Biochemist: The target is a desulfoferrodoxin ferrous iron-binding domain-containing protein from Pinguiochrysidaceae, and the binder is a 67-residue minibinder.

Target: MADSEVLAAIAAMEADNEVLTAEAPGPWAGKEGKHVPLLSLADGKASVVVPHGMDDSHFIQYIYIKNPDGDVVAAVEYKVGEMDGVAQGTLEVDTPEGAADLTPYAYCNEHGLWKGDSVAVA

Starting design: NRARFQRYLDFYVRNKDLLTPEQQIEIEEILQKYYVLLRRAKDEAEFERIMQEFEAEMSAKLREFLQ

In silico complex, binder last:
């Protein structure tokens, strides 16, 4: 479950950032291939992968999952100083309960907020 | 057809702990490359051509890495 402070930080970030996709990359055309989060729902797990390098100056700061109501049902925050040993952005949790489509998001500190495809909970 | 791409993504996630971090990055970059290409395909014929290239590349890499 996401920490209430992380949820508040995500809400503040969303207020300042448009949502980008592979089809609508806004000012970051050409950056899609390292920023769009990919969601897998299998074996009772929800996994988001973002193949982006992670260092203190340039990293994926938030990875999160929303249900169809727009609620953040899982999230992780990466912070400056926590990148040692982190090769790429990931989030893995038990699949949130409730049969609903889940949608992955990732925020890059330099290249904005990205949305991937929704995946139906089987 | 998103189901075909999704099956490879799910297979990768299920098996990624068997791969080195560098192998994981290679697979994830292929997934992202083809995700973008597939979303931008202009018609069904282009989509199918890109999908076949993806499946061939992914199958070959996964077989190589997971022998």
């Amino acid at each position: 479950m996401a920490d209430s402070e992380v949820l508040a930080a995500i809400a503040a970030m969303e207020a300042d950032n448009e949502v980008l996709t592979a089809e609508a990359p806004g000012p970051w055309a050409g950056k899609e291939g390292k920023h769009v989060p990919l969601l897998s729902l299998a074996d009772g797990k929800a996994s988001v992968v973002v193949p982006h390098g992670m260092d203190d100056s340039h990293f994926i700061q938030y990875i999160y999952i929303k249900n169809p109501d727009g609620d953040v049902v899982a999230a992780v925050e990466y912070k400056v100083g926590e990148m040692d040993g982190v090769a790429q952005g990931t989030l893995e949790v038990d699949t949130p309960e409730g049969a609903a489509d889940l949608t992955p998001y990732a925020y890059c500190n330099e290249h904005g907020l990205w949305k991937g495809d929704s995946v139906a909970v089987a | 057809n998103r189901a075909r791409f999704q099956r490879y993504l799910d297979f990768y996630v299920r098996n990624k702990d068997l791969l080195t971090p560098e192998q994981q990055i290679e697979i994830e970059e292929i997934l992202q490359k083809y995700y973008v290409l597939l979303r931008r395909a202009k018609d069904e014929a282009e989509f199918e051509r890109i999908m076949q290239e993806f499946e061939a590349e992914m199958s070959a890499k996964l077989r190589e890495f997971l022998q």

How does the binder sit?

Structural biologist: Helix 1 lies along a target strand, with binder Q6 and D10 hydrogen bonding to the target's L39 backbone and S40, respectively. Helix 2 runs from target Q88 past P51 to an acidic patch, E23, E32 and D117, which meets binder R39 and R40. All structures and outcomes here come from computational prediction, not from an assay. Each variant is compared with the template, the best design so far.

Biochemist: What does P21→K + Q32→A do in helix 2?

Structural biologist: Computed binding goes up sharply, and this becomes the template. P21 has no lasting contact, whereas K21 hydrogen bonds to the target's G85 backbone and touches A87. A32 gives up a hydrogen bond to the target's V36 backbone but stays against G33 and P51. Either added reach or reduced bulk could be responsible.

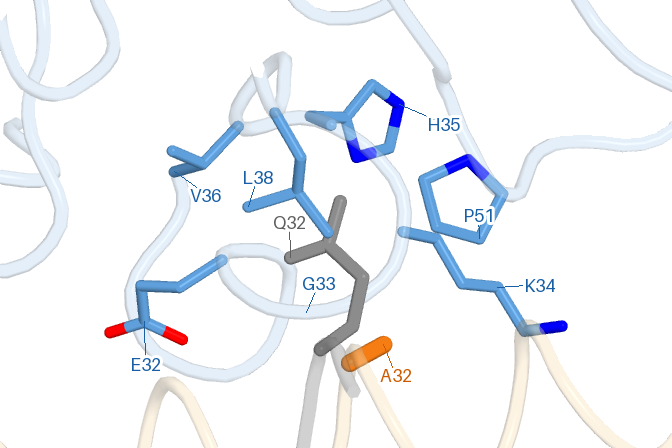
Q32→A near target G33, V36 and P51, with the old side chain gray, the new one orange and target residues blue. Only one of the repeated predictions is pictured each time, with dashes for its possible hydrogen bonds; some don't hold up in repeat predictions, and the text doesn't count them.

Biochemist: And E28→N, midway along that helix?

Structural biologist: Computed binding goes up, so N28 joins the template. It keeps glutamate's contact with target P51 and hydrogen bond to Q88, and adds a bond to the target's A87 backbone. An amide can donate hydrogen bonds where a carboxylate cannot, which may suit this loop. Binder Y12 also gains a hydrogen bond to target Q88.

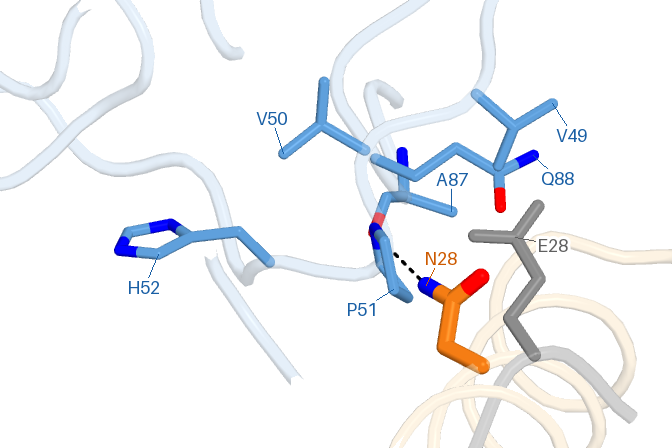
E28→N beside target P51, A87 and Q88.

Biochemist: What about D10→N in helix 1?

Structural biologist: Computed binding holds about level, and the template keeps D10. Both side chains hydrogen bond to target S40 and rest against A42, so the charge seems dispensable.

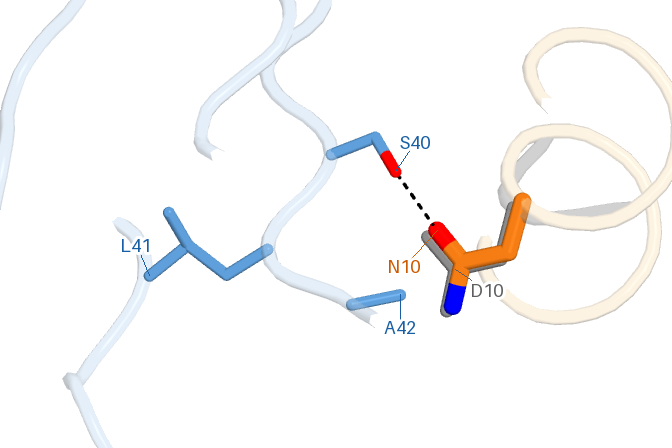
D10→N beside target S40, L41 and A42.

Biochemist: How does R39→E + R40→Y fare at the acidic patch?

Structural biologist: Computed binding goes down, and neither edit stays. R39's salt bridges to target E23 and D117 give way to a negative charge beside E23, a likely repulsion. Y40 trades arginine's salt bridge with target E32 for hydrogen bonds to that residue and the A22 backbone. Its own effect cannot be separated.

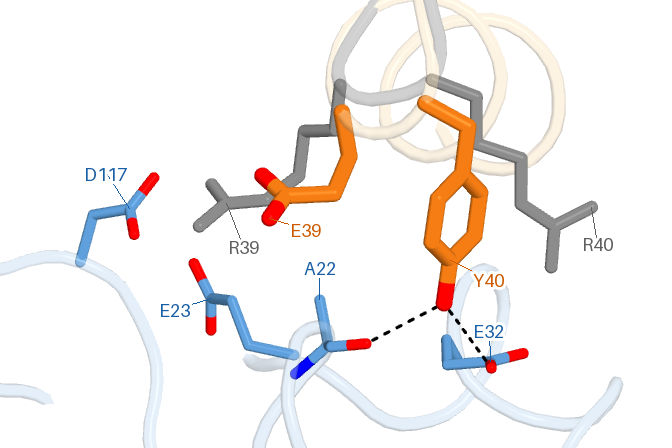
R39→E + R40→Y among target A22, E23, E32 and D117.

Biochemist: And N28→M + Y35→M, both in helix 2?

Structural biologist: That variant sends computed binding down and is dropped. M28 still touches target P51 and Q88 but loses asparagine's hydrogen bonds. M35 stays near target V36 but lacks tyrosine's contact with L38 and bond to D117. Nonpolar contact may be a poor substitute at either site.

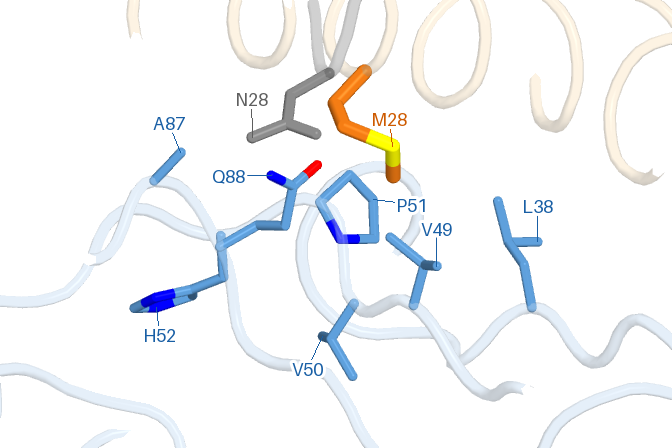
N28→M near target P51, A87 and Q88.

Biochemist: What happens with N28→W alone?

Structural biologist: Computed binding goes down steeply, so N28 remains. Tryptophan lies against target P51, H52 and G53, abandoning the hydrogen bonds to A87 and Q88. Binder Y12 and Q24 lose packing there too, suggesting that the large ring disturbs its neighbours.

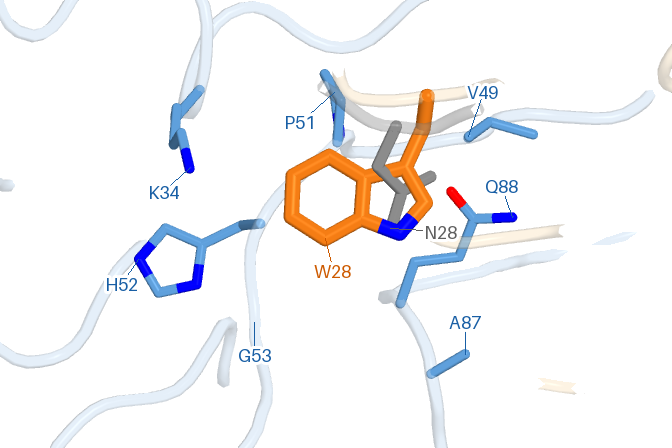
N28→W with target P51, H52, G53 and Q88.

Biochemist: What about R14→K + Q24→Y, one in each helix?

Structural biologist: Computed binding goes down, leaving the template unchanged. K14 preserves the salt bridge to target D43. Y24 loses glutamine's contact with target A87 and hydrogen bond to Q88, and only grazes V49. That makes the tyrosine the likelier cause, though neither edit is isolated.

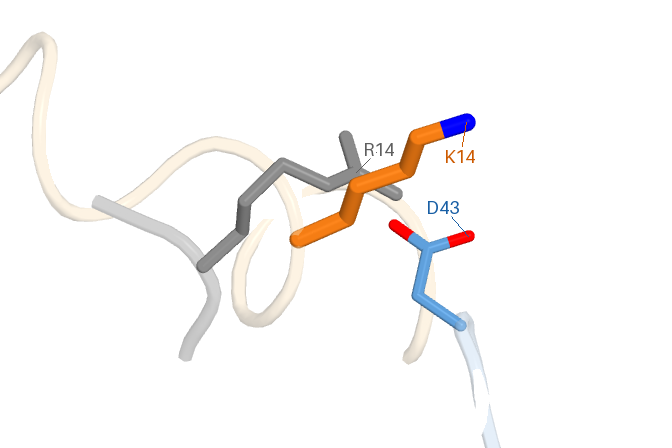
R14→K beside target D43.

Biochemist: And A32→N?

Structural biologist: It brings computed binding down a long way, and alanine stays. Both residues touch target G33, K34 and P51, while binder Y12 loses its packing against target Q88. Crowding is plausible, but the contacts hardly explain so large a fall.

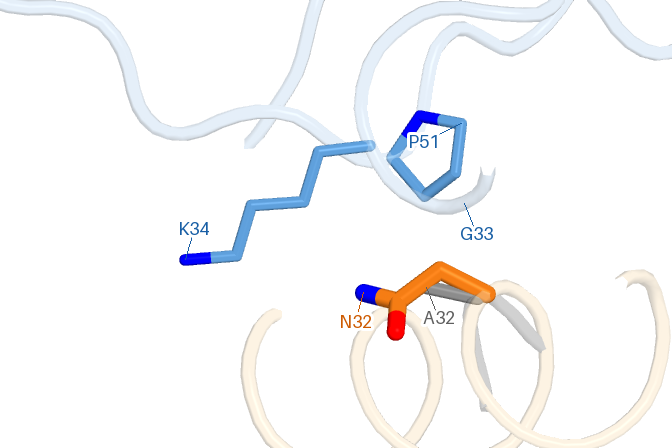
A32→N against target G33, K34 and P51.

Biochemist: What comes of D10→E + N28→K?

Structural biologist: Computed binding goes far down, so both are discarded. E10 loses aspartate's hydrogen bond to target S40 and scarcely meets the surface. K28 still bonds to target Q88 but leaves P51 and the A87 backbone. Both replacements may be too long to place their polar ends well.

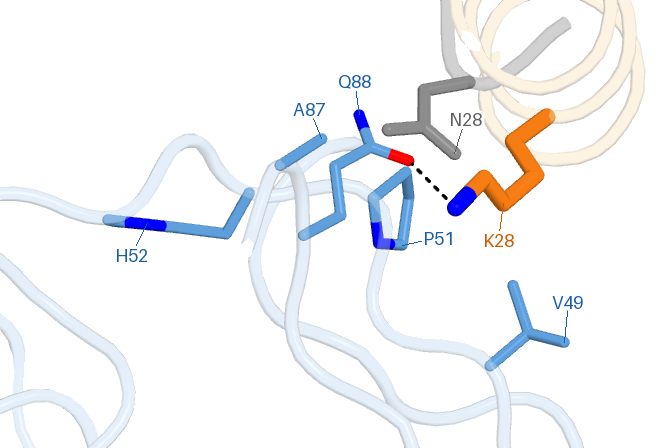
N28→K near target V49, P51, A87 and Q88.

Biochemist: And K21→P + R39→K?

Structural biologist: With this pair computed binding goes down, and the template stands. Restoring proline removes the lysine's contacts with target G85, V86 and A87, whereas K39 retains the salt bridges to target E23 and D117. The lost loop contact looks the more probable cost.

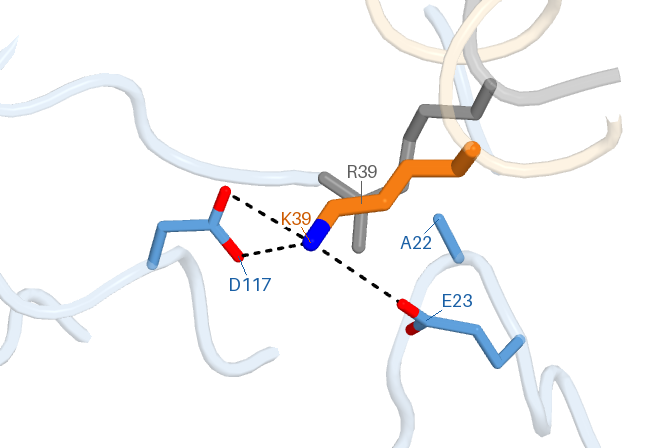
R39→K beside target A22, E23 and D117.

Biochemist: What does I25→E + R40→F do in helix 2?

Structural biologist: Computed binding goes up, and both edits enter the template. E25 touches target A87, as isoleucine does. F40 gives up the salt bridge to target E32 and lies against A22 and E23, where a flat ring may fit well. Binder L31 also gains contact with target P51, although binder Q24 loses its bond to target Q88. The credit belongs to the pair.

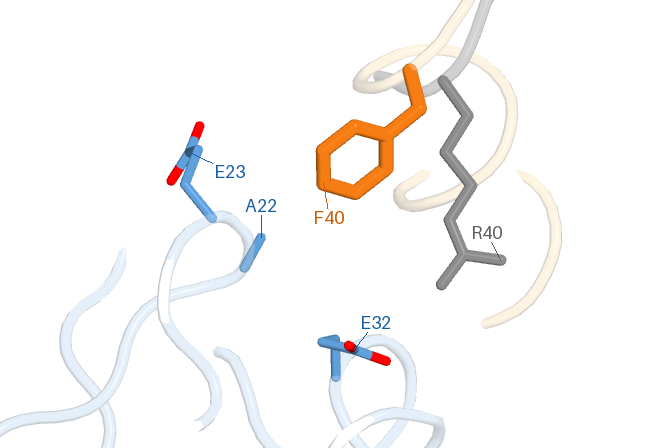
R40→F among target A22, E23 and E32.

Biochemist: How about E29→R + A32→Q in the same helix?

Structural biologist: Down goes computed binding, and neither is kept. R29 loses the salt bridge to target K34 and finds no stable partner. Q32 adds a hydrogen bond to the target's P51 backbone, but that does not rescue the variant. Charge reversal, added bulk or both could be at fault.

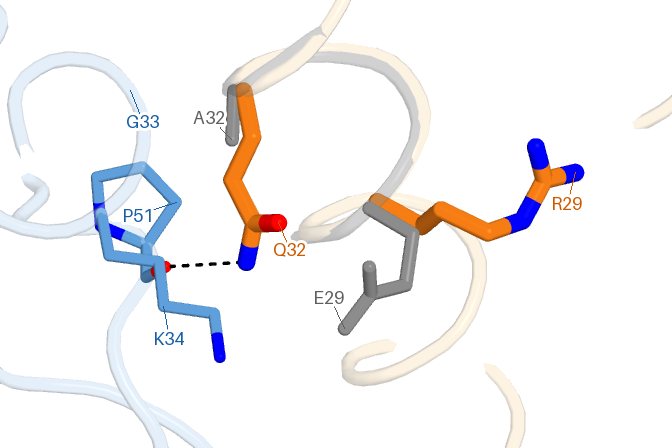
E29→R + A32→Q near target G33, K34 and P51.

Biochemist: And Y12→F + V36→T, one in each helix?

Structural biologist: Computed binding goes down, so the template is unchanged. F12 still touches target Q88 but has no hydroxyl to bond with it. T36 loses valine's contact with target E32 and only brushes G33. Either loss could matter.

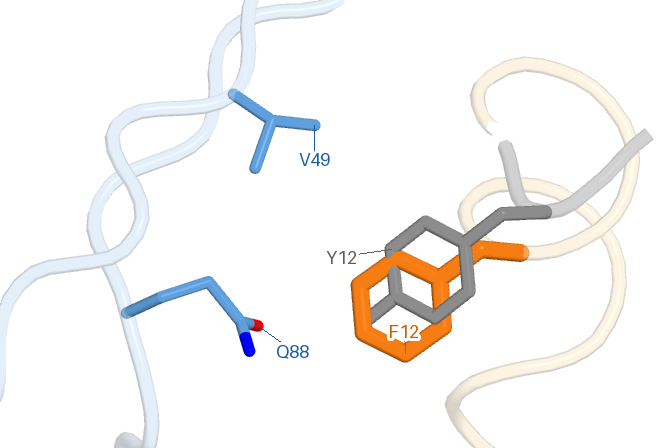
Y12→F beside target V49 and Q88.

Biochemist: What about K16→P in helix 1?

Structural biologist: Computed binding goes down heavily, and K16 stays. The lysine only skims target Q88 and T90, and proline makes no lasting contact, so little is lost directly. Proline lacks a backbone NH and may distort the helix, which would fit binder E25 and L31 losing contacts on the other helix.

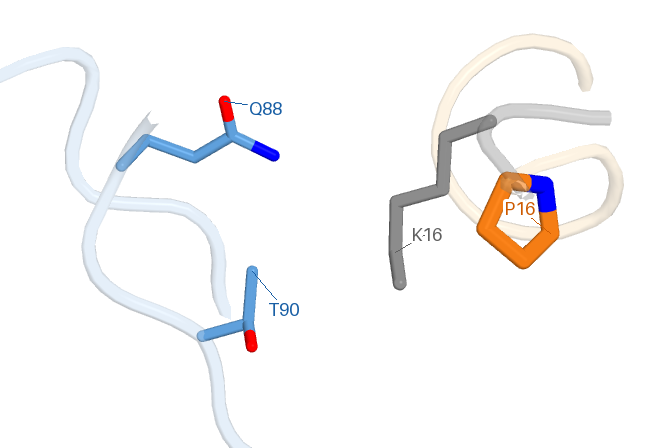
K16→P near target Q88 and T90.

Biochemist: And E29→D + R39→K?

Structural biologist: Computed binding is essentially unchanged, and the template stays. D29 keeps the salt bridge to target K34, and K39 keeps those to target E23 and D117. These charge-preserving edits appear to be tolerated.

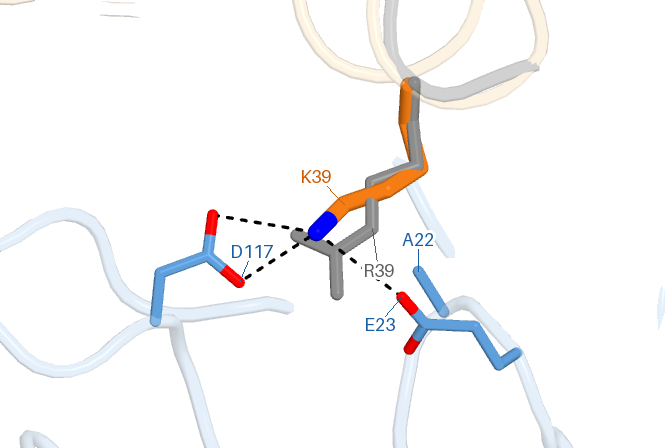
R39→K with target A22, E23 and D117.

Biochemist: What follows from Y12→M + Y35→M?

Structural biologist: The variant takes computed binding down, so both tyrosines remain. M12 touches target V49 and Q88, and M35 touches target E32, G33, V36 and L38, but the tyrosines' hydrogen bonds to target Q88 and D117 vanish. This again suggests useful hydroxyls, though neither tyrosine is ever edited alone.

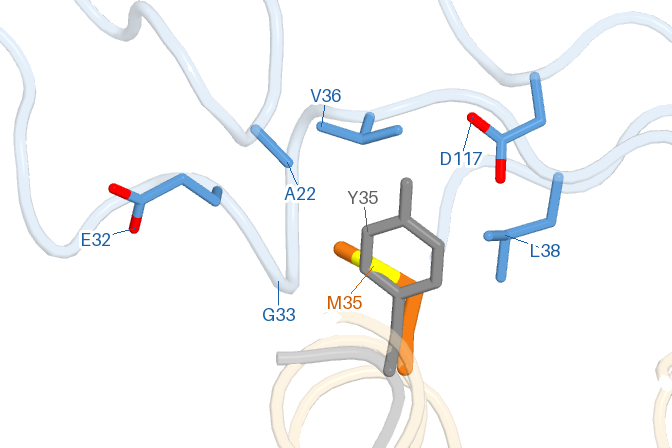
Y35→M near target V36, L38 and D117.

Biochemist: And E29→L?

Structural biologist: Computed binding stays about the same, and E29 is retained. Leucine loses the salt bridge and hardly reaches target K34, so that bridge seems to contribute little. The fall with E29→R + A32→Q therefore probably reflects the added positive charge or the glutamine.

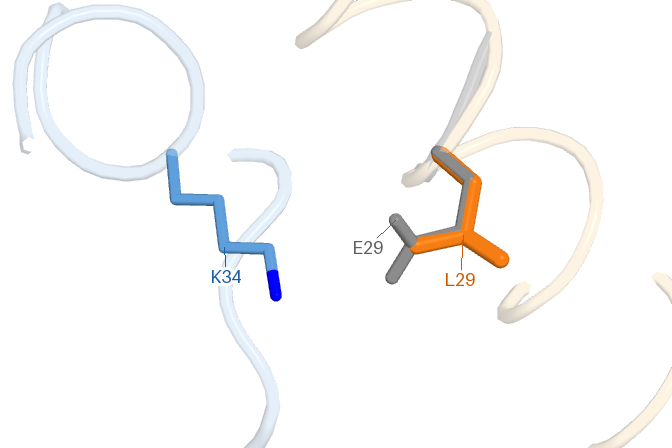
E29→L beside target K34.

Biochemist: Which design is best overall?

Structural biologist: The one carrying P21→K + I25→E + E28→N + Q32→A + R40→F. Its computed binding is far above the start's, and its interface is predicted with confidence.

Final design: NRARFQRYLDFYVRNKDLLTKEQQEEINEILAKYYVLLRFAKDEAEFERIMQEFEAEMSAKLREFLQ

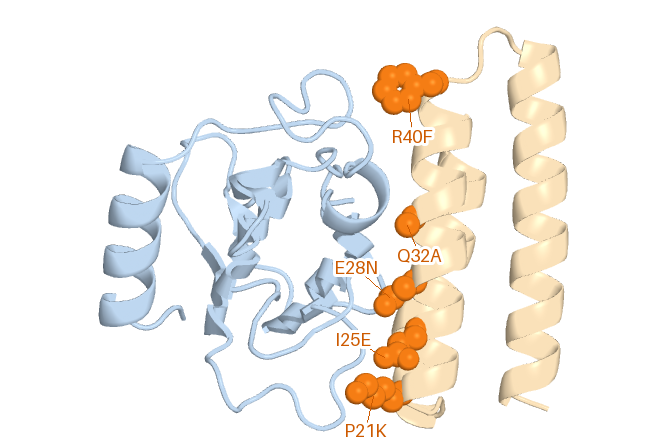
The final complex, with the target pale blue, the binder pale orange and side chains that differ from the start as orange spheres.

Biochemist: So what does this target want from a binder?

Structural biologist: The predictions most clearly favor compact residues in the middle of helix 2: asparagine at 28, bonding to target A87 and Q88, and alanine at 32, against target G33 and K34. Paired edits suggest a long side chain such as lysine at 21 for the target's G85 loop, tyrosines at 12 and 35 for target Q88 and D117, and a positive charge at 39 for the acidic patch. Binder F40 is favored together with E25. Along the target strand, binder position 10 takes a short hydrogen-bonding residue, aspartate or asparagine, while position 29, opposite target K34, tolerates an acid or leucine.

The predictions disfavor long or bulky residues at binder position 28, enlarging A32, and proline at 16. Less certainly, they also argue against an acid at 39, tyrosine at 24, and removing the hydroxyls at 12 and 35.